User: What is the target?

Reply: It is the flagellar protein FliL from Desulfovibrionaceae, possibly just one domain of it.

User: Here are the sequences.

Target: MRRVALPLLAVFWLACWGLAGQALAQGEPVARGGVVTYPSFEVNVDDNGGLGRLRLGFEVLFTDELGAKAAATLQVRESILLFLRGKTAAELLAPKGRDRLRAELLAHINTAIGSPKAVKLFYLDYIVVKGTP

Starting minibinder: MEELIRELIELFEENPELREEFLRNLRRYRERRRAGDDFIEMVIRLPSASGSGEDEVYVVAAIGVDSLKDFIELFLEVIREFRRAQ

Folding the sequences together gives this model.
Amino acid sequence: MRRVALPLLAVFWLACWGLAGQALAQGEPVARGGVVTYPSFEVNVDDNGGLGRLRLGFEVLFTDELGAKAAATLQVRESILLFLRGKTAAELLAPKGRDRLRAELLAHINTAIGSPKAVKLFYLDYIVVKGTP
Amino acid sequence: MEELIRELIELFEENPELREEFLRNLRRYRERRRAGDDFIEMVIRLPSASGSGEDEVYVVAAIGVDSLKDFIELFLEVIREFRRAQ
Repeated sequence: MRRVALPLLAVFWLACWGLAGQALAQGEPVARGGVVTYPSFEVNVDDNGGLGRLRLGFEVLFTDELGAKAAATLQVRESILLFLRGKTAAELLAPKGRDRLRAELLAHINTAIGSPKAVKLFYLDYIVVKGTP
Repeated sequence: MEELIRELIELFEENPELREEFLRNLRRYRERRRAGDDFIEMVIRLPSASGSGEDEVYVVAAIGVDSLKDFIELFLEVIREFRRAQ
């Protein structure tokens, strides 16, 4: 039952995780001190039948390295991706859209890590395209 | 840069209307840069592929467009996306 198959499965999973880990590491957030860099997200955003695309990359400043390390995970990146998929191009293009998104992302990250350690967010890449019929 | 200019010229030869759109958006870009704004907005009006008579309007917002080269690249990227969607 648990005797021989478990070691072989472990080797197989390590090999698969090795390849998958390499692919995931290309998009993995990087923590350096109290700053986390999130590589650019490329997201189609809903616009009620219109074309909407977002390319977004940013850095986040944390109060300490523990907060940064907690946020620099693929789980947090994936949760941000899901959050971004709920945005619309119209709200991102609105006059205060950048400021609202910055605040929402900080709040999202702080919720994801369970503490209010994310304090500033700096955009590195921000491109929104919306087609209007 | 030289290849970007070639691509841009070829685009204008195929689509003369895009020259006016490019120049309008270039003036808009320069105004924003002169005002110290790091936020760039482009509005591109293209005729619908369906022939319905309605123009499609693309609105683009971006940061980090620090040079003419960056601006040309962004403009061409948007046109490529529009053509792909048609």

Where is the site?

Reply: The binder's second strand pairs with the target's strand around Tyr126 to Lys130, while its third helix lies across the neighboring sheet. All structures and binding outcomes here are computed, with no experiment behind them. Each mutant alters the best design so far and is compared with it; only improvements are kept.

User: True or false: valine 57 to leucine, alanine 61 to methionine and isoleucine 63 to valine would boost affinity.

Reply: False; predicted affinity goes down. The original residues all form backbone hydrogen bonds with the target, at Thr132, Val128 and Tyr126 respectively. The mutant has no reliable placement, so no single replacement can be blamed.

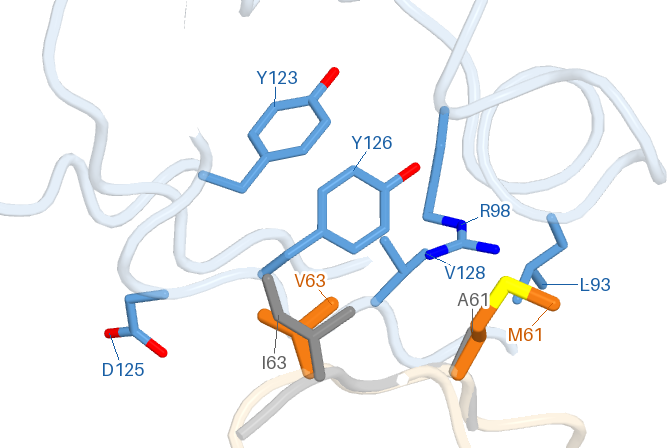
Isoleucine 63 to valine and alanine 61 to methionine, overlaid on the earlier pose near target Tyr126 and Val128, with old side chains gray, new ones orange and target residues blue. Only one of the repeated predictions is pictured each time, with dashes for its possible hydrogen bonds; the discussion ignores those that don't recur across predictions.

User: Is a mutant with aspartate 38 to glutamate, valine 60 to tryptophan and alanine 62 to isoleucine worth synthesizing for tighter binding?

Reply: No, it is predicted to bind worse. Asp38 has no steady contact, but Val60 and Ala62 rest against the target's Val129 and Ile127. Larger side chains may crowd that face, though the mutant's pose is too uncertain to tell.

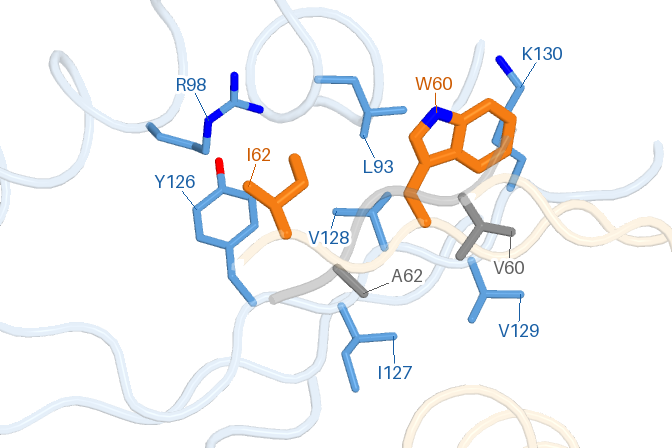
Valine 60 to tryptophan and alanine 62 to isoleucine, near target Ile127 and Val129.

User: Any binding benefit from valine 57 to proline with valine 59 to glutamate?

Reply: None; they are a predicted liability, leaving no dependable pose. Proline cannot donate a backbone hydrogen bond to the target's Thr132, and glutamate puts charge where Val59 meets the target's greasy Leu93. Either could hurt.

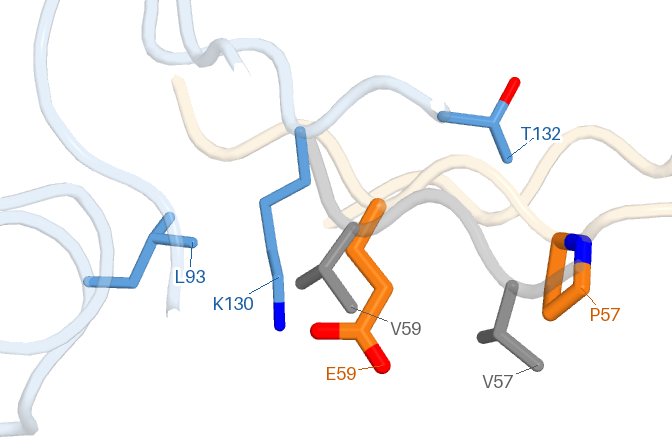
Valine 59 to glutamate and valine 57 to proline, near target Leu93, Lys130 and Thr132.

User: True or false: glutamate 77 to tyrosine would raise affinity.

Reply: True, predicted affinity rises sharply, making this the best design so far. The helix gives up a salt bridge with the target's Arg55 and lays a ring against its Ile127. Covering that hydrophobic patch is probably worth more than the charge pair. The binder's Ile63 and Gln86 also pick up target Arg98 and Leu51, respectively.

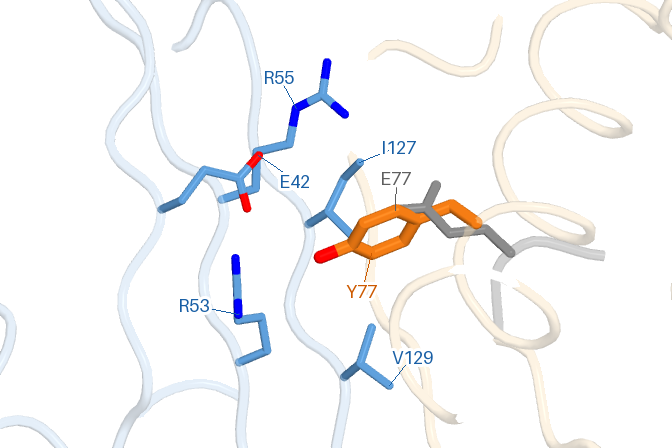
Glutamate 77 to tyrosine, near target Glu42, Arg55 and Ile127.

User: Is phenylalanine 39 to arginine plus phenylalanine 82 to tyrosine worth making?

Reply: No, modelled binding is far worse, with no trustworthy pose. Phe39 leans on the target's Arg98, which might repel another arginine. Phe82 nestles among the target's Leu51, Arg53, Val129 and Gly131, where a hydroxyl might fit poorly. The effects can't be separated.

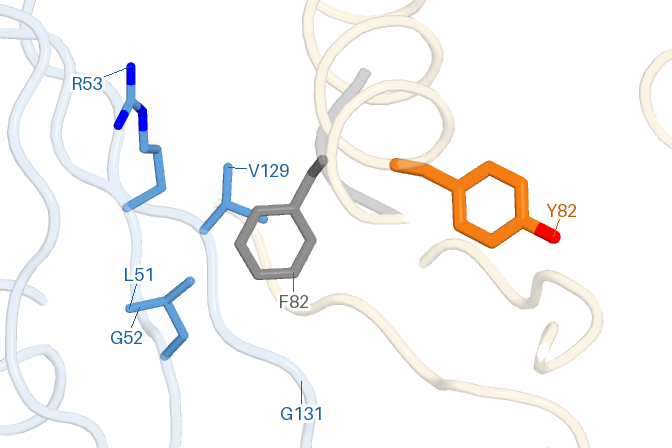
Phenylalanine 82 to tyrosine, near target Leu51, Arg53 and Val129.

User: Any benefit from glutamate 81 to phenylalanine?

Reply: None; it is expected to weaken binding. Glu81 has no steady contact in the current design, and the new ring reaches the target's Leu51 and Arg53. But the binder's Phe82 loses Arg53 and its Gln86 loses Leu51, suggesting that the ring displaces its neighbors.

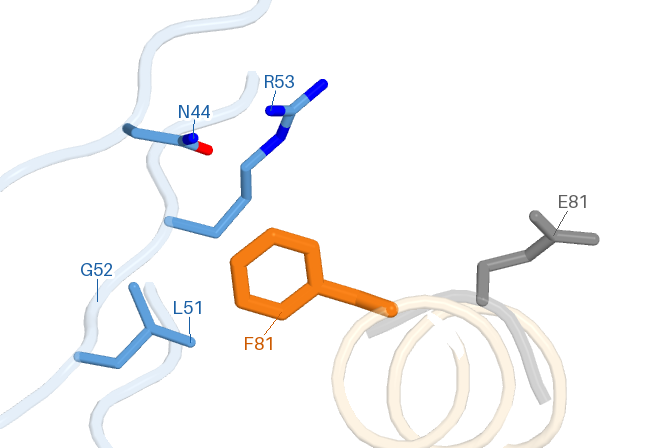
Glutamate 81 to phenylalanine, near target Leu51 and Arg53.

User: True or false: valine 60 to threonine, tyrosine 77 to methionine and glutamine 86 to alanine would improve affinity.

Reply: False; predicted affinity falls steeply, and the placement becomes uncertain. The old residues touch the target's Val129, Ile127 and Leu51, respectively. Adding polarity, removing a ring and shortening a side chain could each erode that packing.

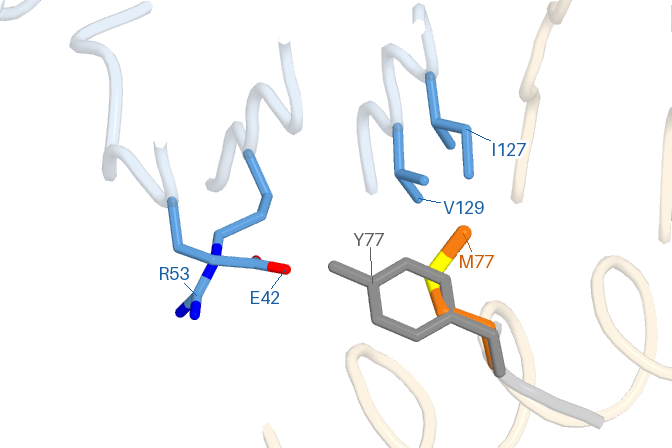
Tyrosine 77 to methionine, overlaid on the earlier pose near target Glu42 and Ile127.

User: Should I synthesize phenylalanine 39 to isoleucine, alanine 62 to valine and isoleucine 63 to tyrosine together?

Reply: No, computed binding is much worse. Phe39 meets the target's Arg98, Ala62 its Ile127, and Ile63 its Arg98, Tyr123 and Tyr126. Extra bulk on the strand may disturb pairing, but without a credible pose that is a guess.

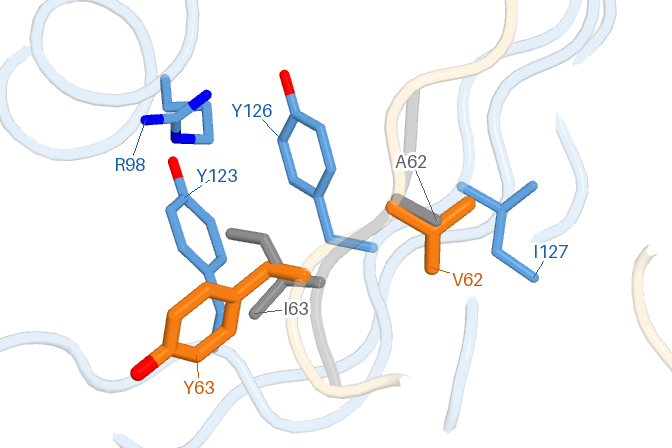
Isoleucine 63 to tyrosine and alanine 62 to valine, overlaid on the earlier pose near target Tyr123, Tyr126 and Ile127.

User: Any benefit from valine 57 to proline alone?

Reply: None; it is a large predicted liability, and no clear pose remains. Val57 bonds through its backbone to the target's Thr132. Proline lacks the amide hydrogen and restricts the backbone, probably fraying this end of the pairing.

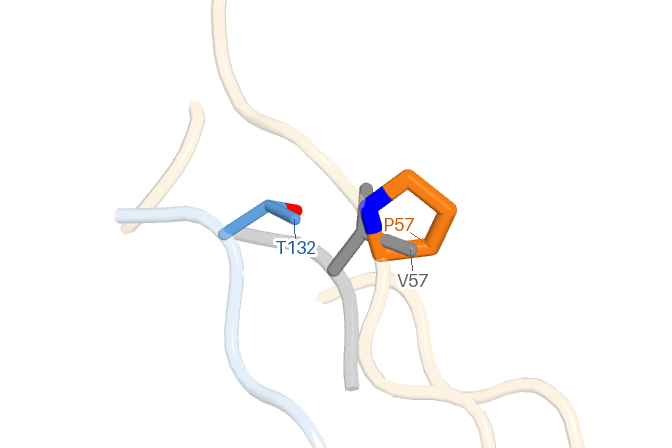
Valine 57 to proline, overlaid on the earlier pose beside target Thr132.

User: True or false: phenylalanine 39 to serine would strengthen binding.

Reply: False; predicted affinity drops. The ring lies against the target's Arg98, which little serine only grazes, and nothing seems to compensate. The binder's Phe82 and Gln86 also lose their respective contacts with target Arg53 and Leu51.

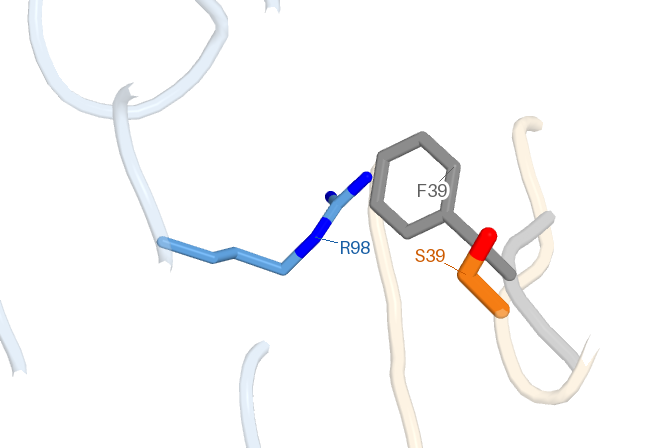
Phenylalanine 39 to serine, beside target Arg98.

User: Is isoleucine 63 to leucine, phenylalanine 82 to isoleucine and arginine 84 to alanine worth making?

Reply: Yes, predicted binding is far better, and this becomes the best design so far. Leu63 keeps isoleucine's contacts, Ile82 trades broad packing for a brush with the target's Leu51, and position 84 has no steady contact either way. The binder's Phe39 gains target Tyr126 and its Tyr58 gains Leu51, but its Gln86 loses Leu51 and its Glu81 nears the like-charged target Glu42. These contacts don't readily explain the gain, and no replacement can be singled out.

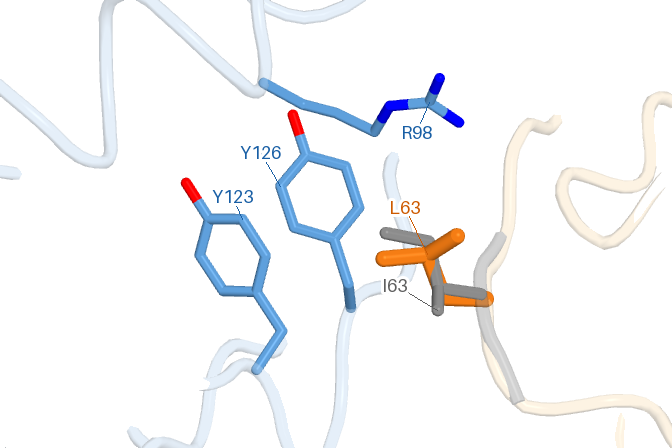
Isoleucine 63 to leucine, near target Arg98, Tyr123 and Tyr126.

User: Any benefit from valine 57 to proline in this design?

Reply: None; modelled binding is again far worse. The backbone hydrogen bond to the target's Thr132 disappears, and proline only skims Lys130, Gly131 and Thr132, supporting the idea that this bond secures the strand's end.

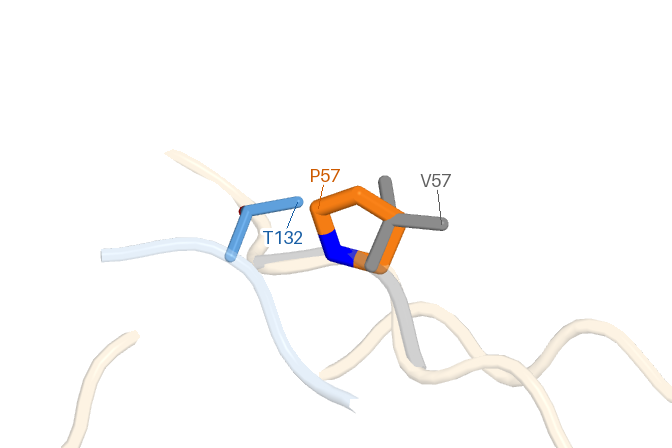
Valine 57 to proline beside target Thr132, with the old binder overlaid on the new pose.

User: True or false: tyrosine 77 to glutamate would boost affinity.

Reply: False; predicted affinity drops sharply. Tyr77 now rests on the target's Arg55 and Ile127 and hydrogen-bonds to its Glu42. Glutamate offers only the Arg55 salt bridge, and the binder's Val78 loses target Val129. A ring with a hydroxyl seems to suit this mixed surface better.

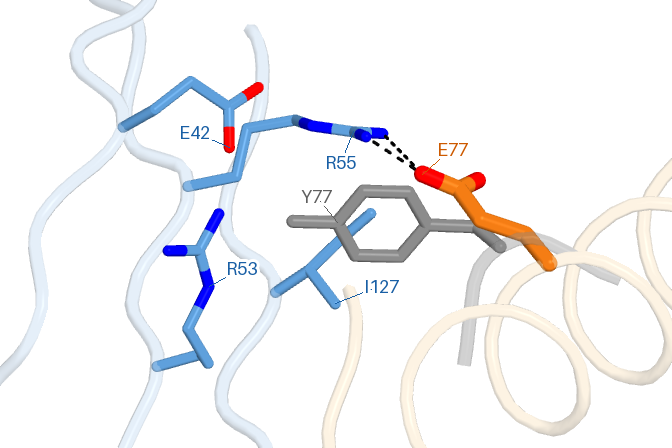
Tyrosine 77 to glutamate, near target Glu42, Arg55 and Ile127.

User: Is valine 57 to proline, alanine 61 to glutamate and tyrosine 77 to glutamate worth synthesizing?

Reply: No, it is expected to bind far worse. Pro57 and Glu77 repeat the losses each shows alone. Glu61 reaches the target's Leu93 and Tyr126 and forms a salt bridge with its Arg98, which the binder's Leu63 no longer touches. Any benefit from Glu61 could be masked.

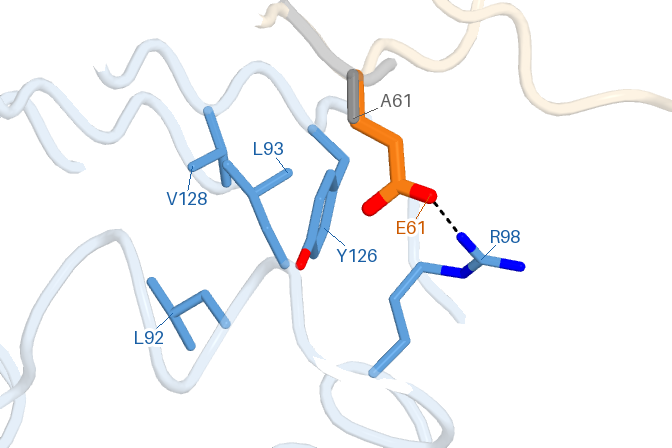
Alanine 61 to glutamate, near target Leu93, Arg98 and Tyr126.

User: Any benefit from phenylalanine 39 to histidine with alanine 61 to tyrosine?

Reply: Yes, a predicted benefit, giving a new best design so far. Tyr61 keeps alanine's backbone bond to the target's Val128, fills space among its Leu93, Arg98 and Tyr126, and hydrogen-bonds to Arg98. His39 loses Tyr126 and scarcely reaches Arg98, while the binder's Asp38 gains a salt bridge to that arginine. Tyr61 may take over the old ring's job, though neither replacement is tested alone.

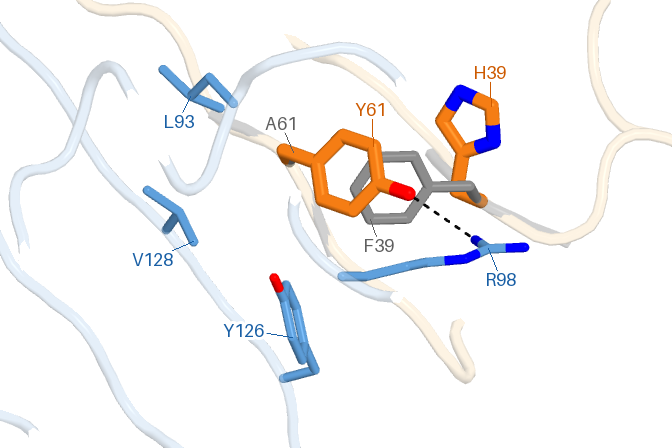
Alanine 61 to tyrosine and phenylalanine 39 to histidine, near target Leu93, Arg98 and Tyr126.

User: True or false: glutamate 56 to valine would increase affinity.

Reply: False; predicted affinity stays about level, so Glu56 remains. It has no steady contact, and valine merely brushes the target's Thr132, suggesting a peripheral position.

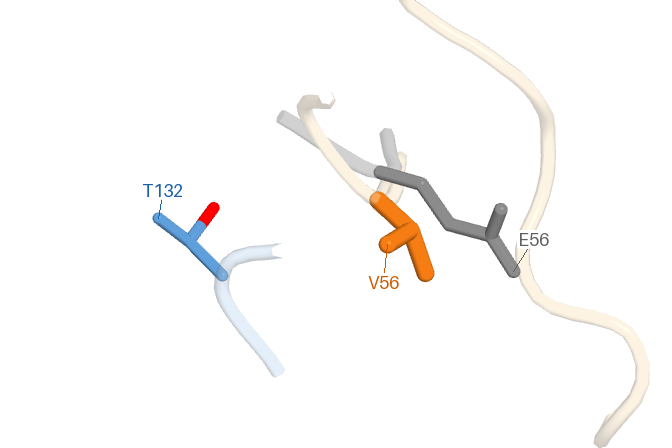
Glutamate 56 to valine, beside target Thr132.

User: Which design comes out best overall?

Reply: The one carrying His39, Tyr61, Leu63, Tyr77, Ile82 and Ala84. It has a confidently modelled interface and is predicted to bind far better than the start.

Its sequence: MEELIRELIELFEENPELREEFLRNLRRYRERRRAGDDHIEMVIRLPSASGSGEDEVYVVYALGVDSLKDFIELFLYVIREIRAAQ

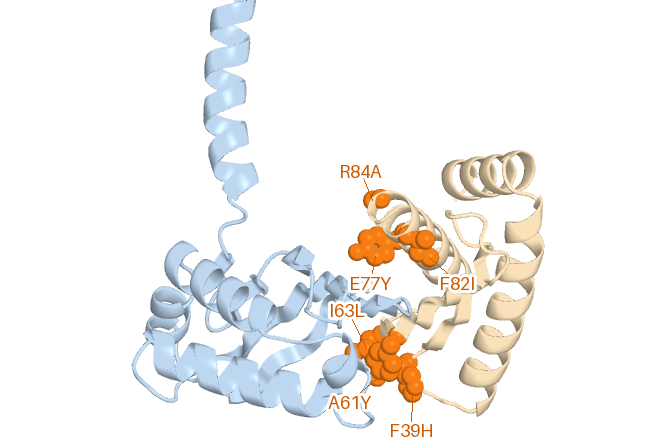
The final complex, with the target pale blue, the binder pale orange and side chains that differ from the start as orange spheres.

User: What does this target want from a binder?

Reply: The predictions favor an unbroken strand, with binder positions 57, 59, 61 and 63 making backbone bonds to target Thr132, Lys130, Val128 and Tyr126. Small hydrophobic residues at 60 and 62 meet target Val129 and Ile127, backed by the helix's Leu74 and Val78.

The clearest side-chain preference is tyrosine at 77, covering target Ile127 and reaching Glu42. Around target Arg98 and Tyr126, the favored combination is tyrosine at 61, leucine at 63 and aspartate at 38, though their separate contributions are unknown.

The predictions argue against proline at 57, glutamate at 77, phenylalanine at 81, and serine at 39 when nothing fills the gap. Extra bulk at 60 or 62 and charge at 59 are suspect, but appear only alongside other replacements.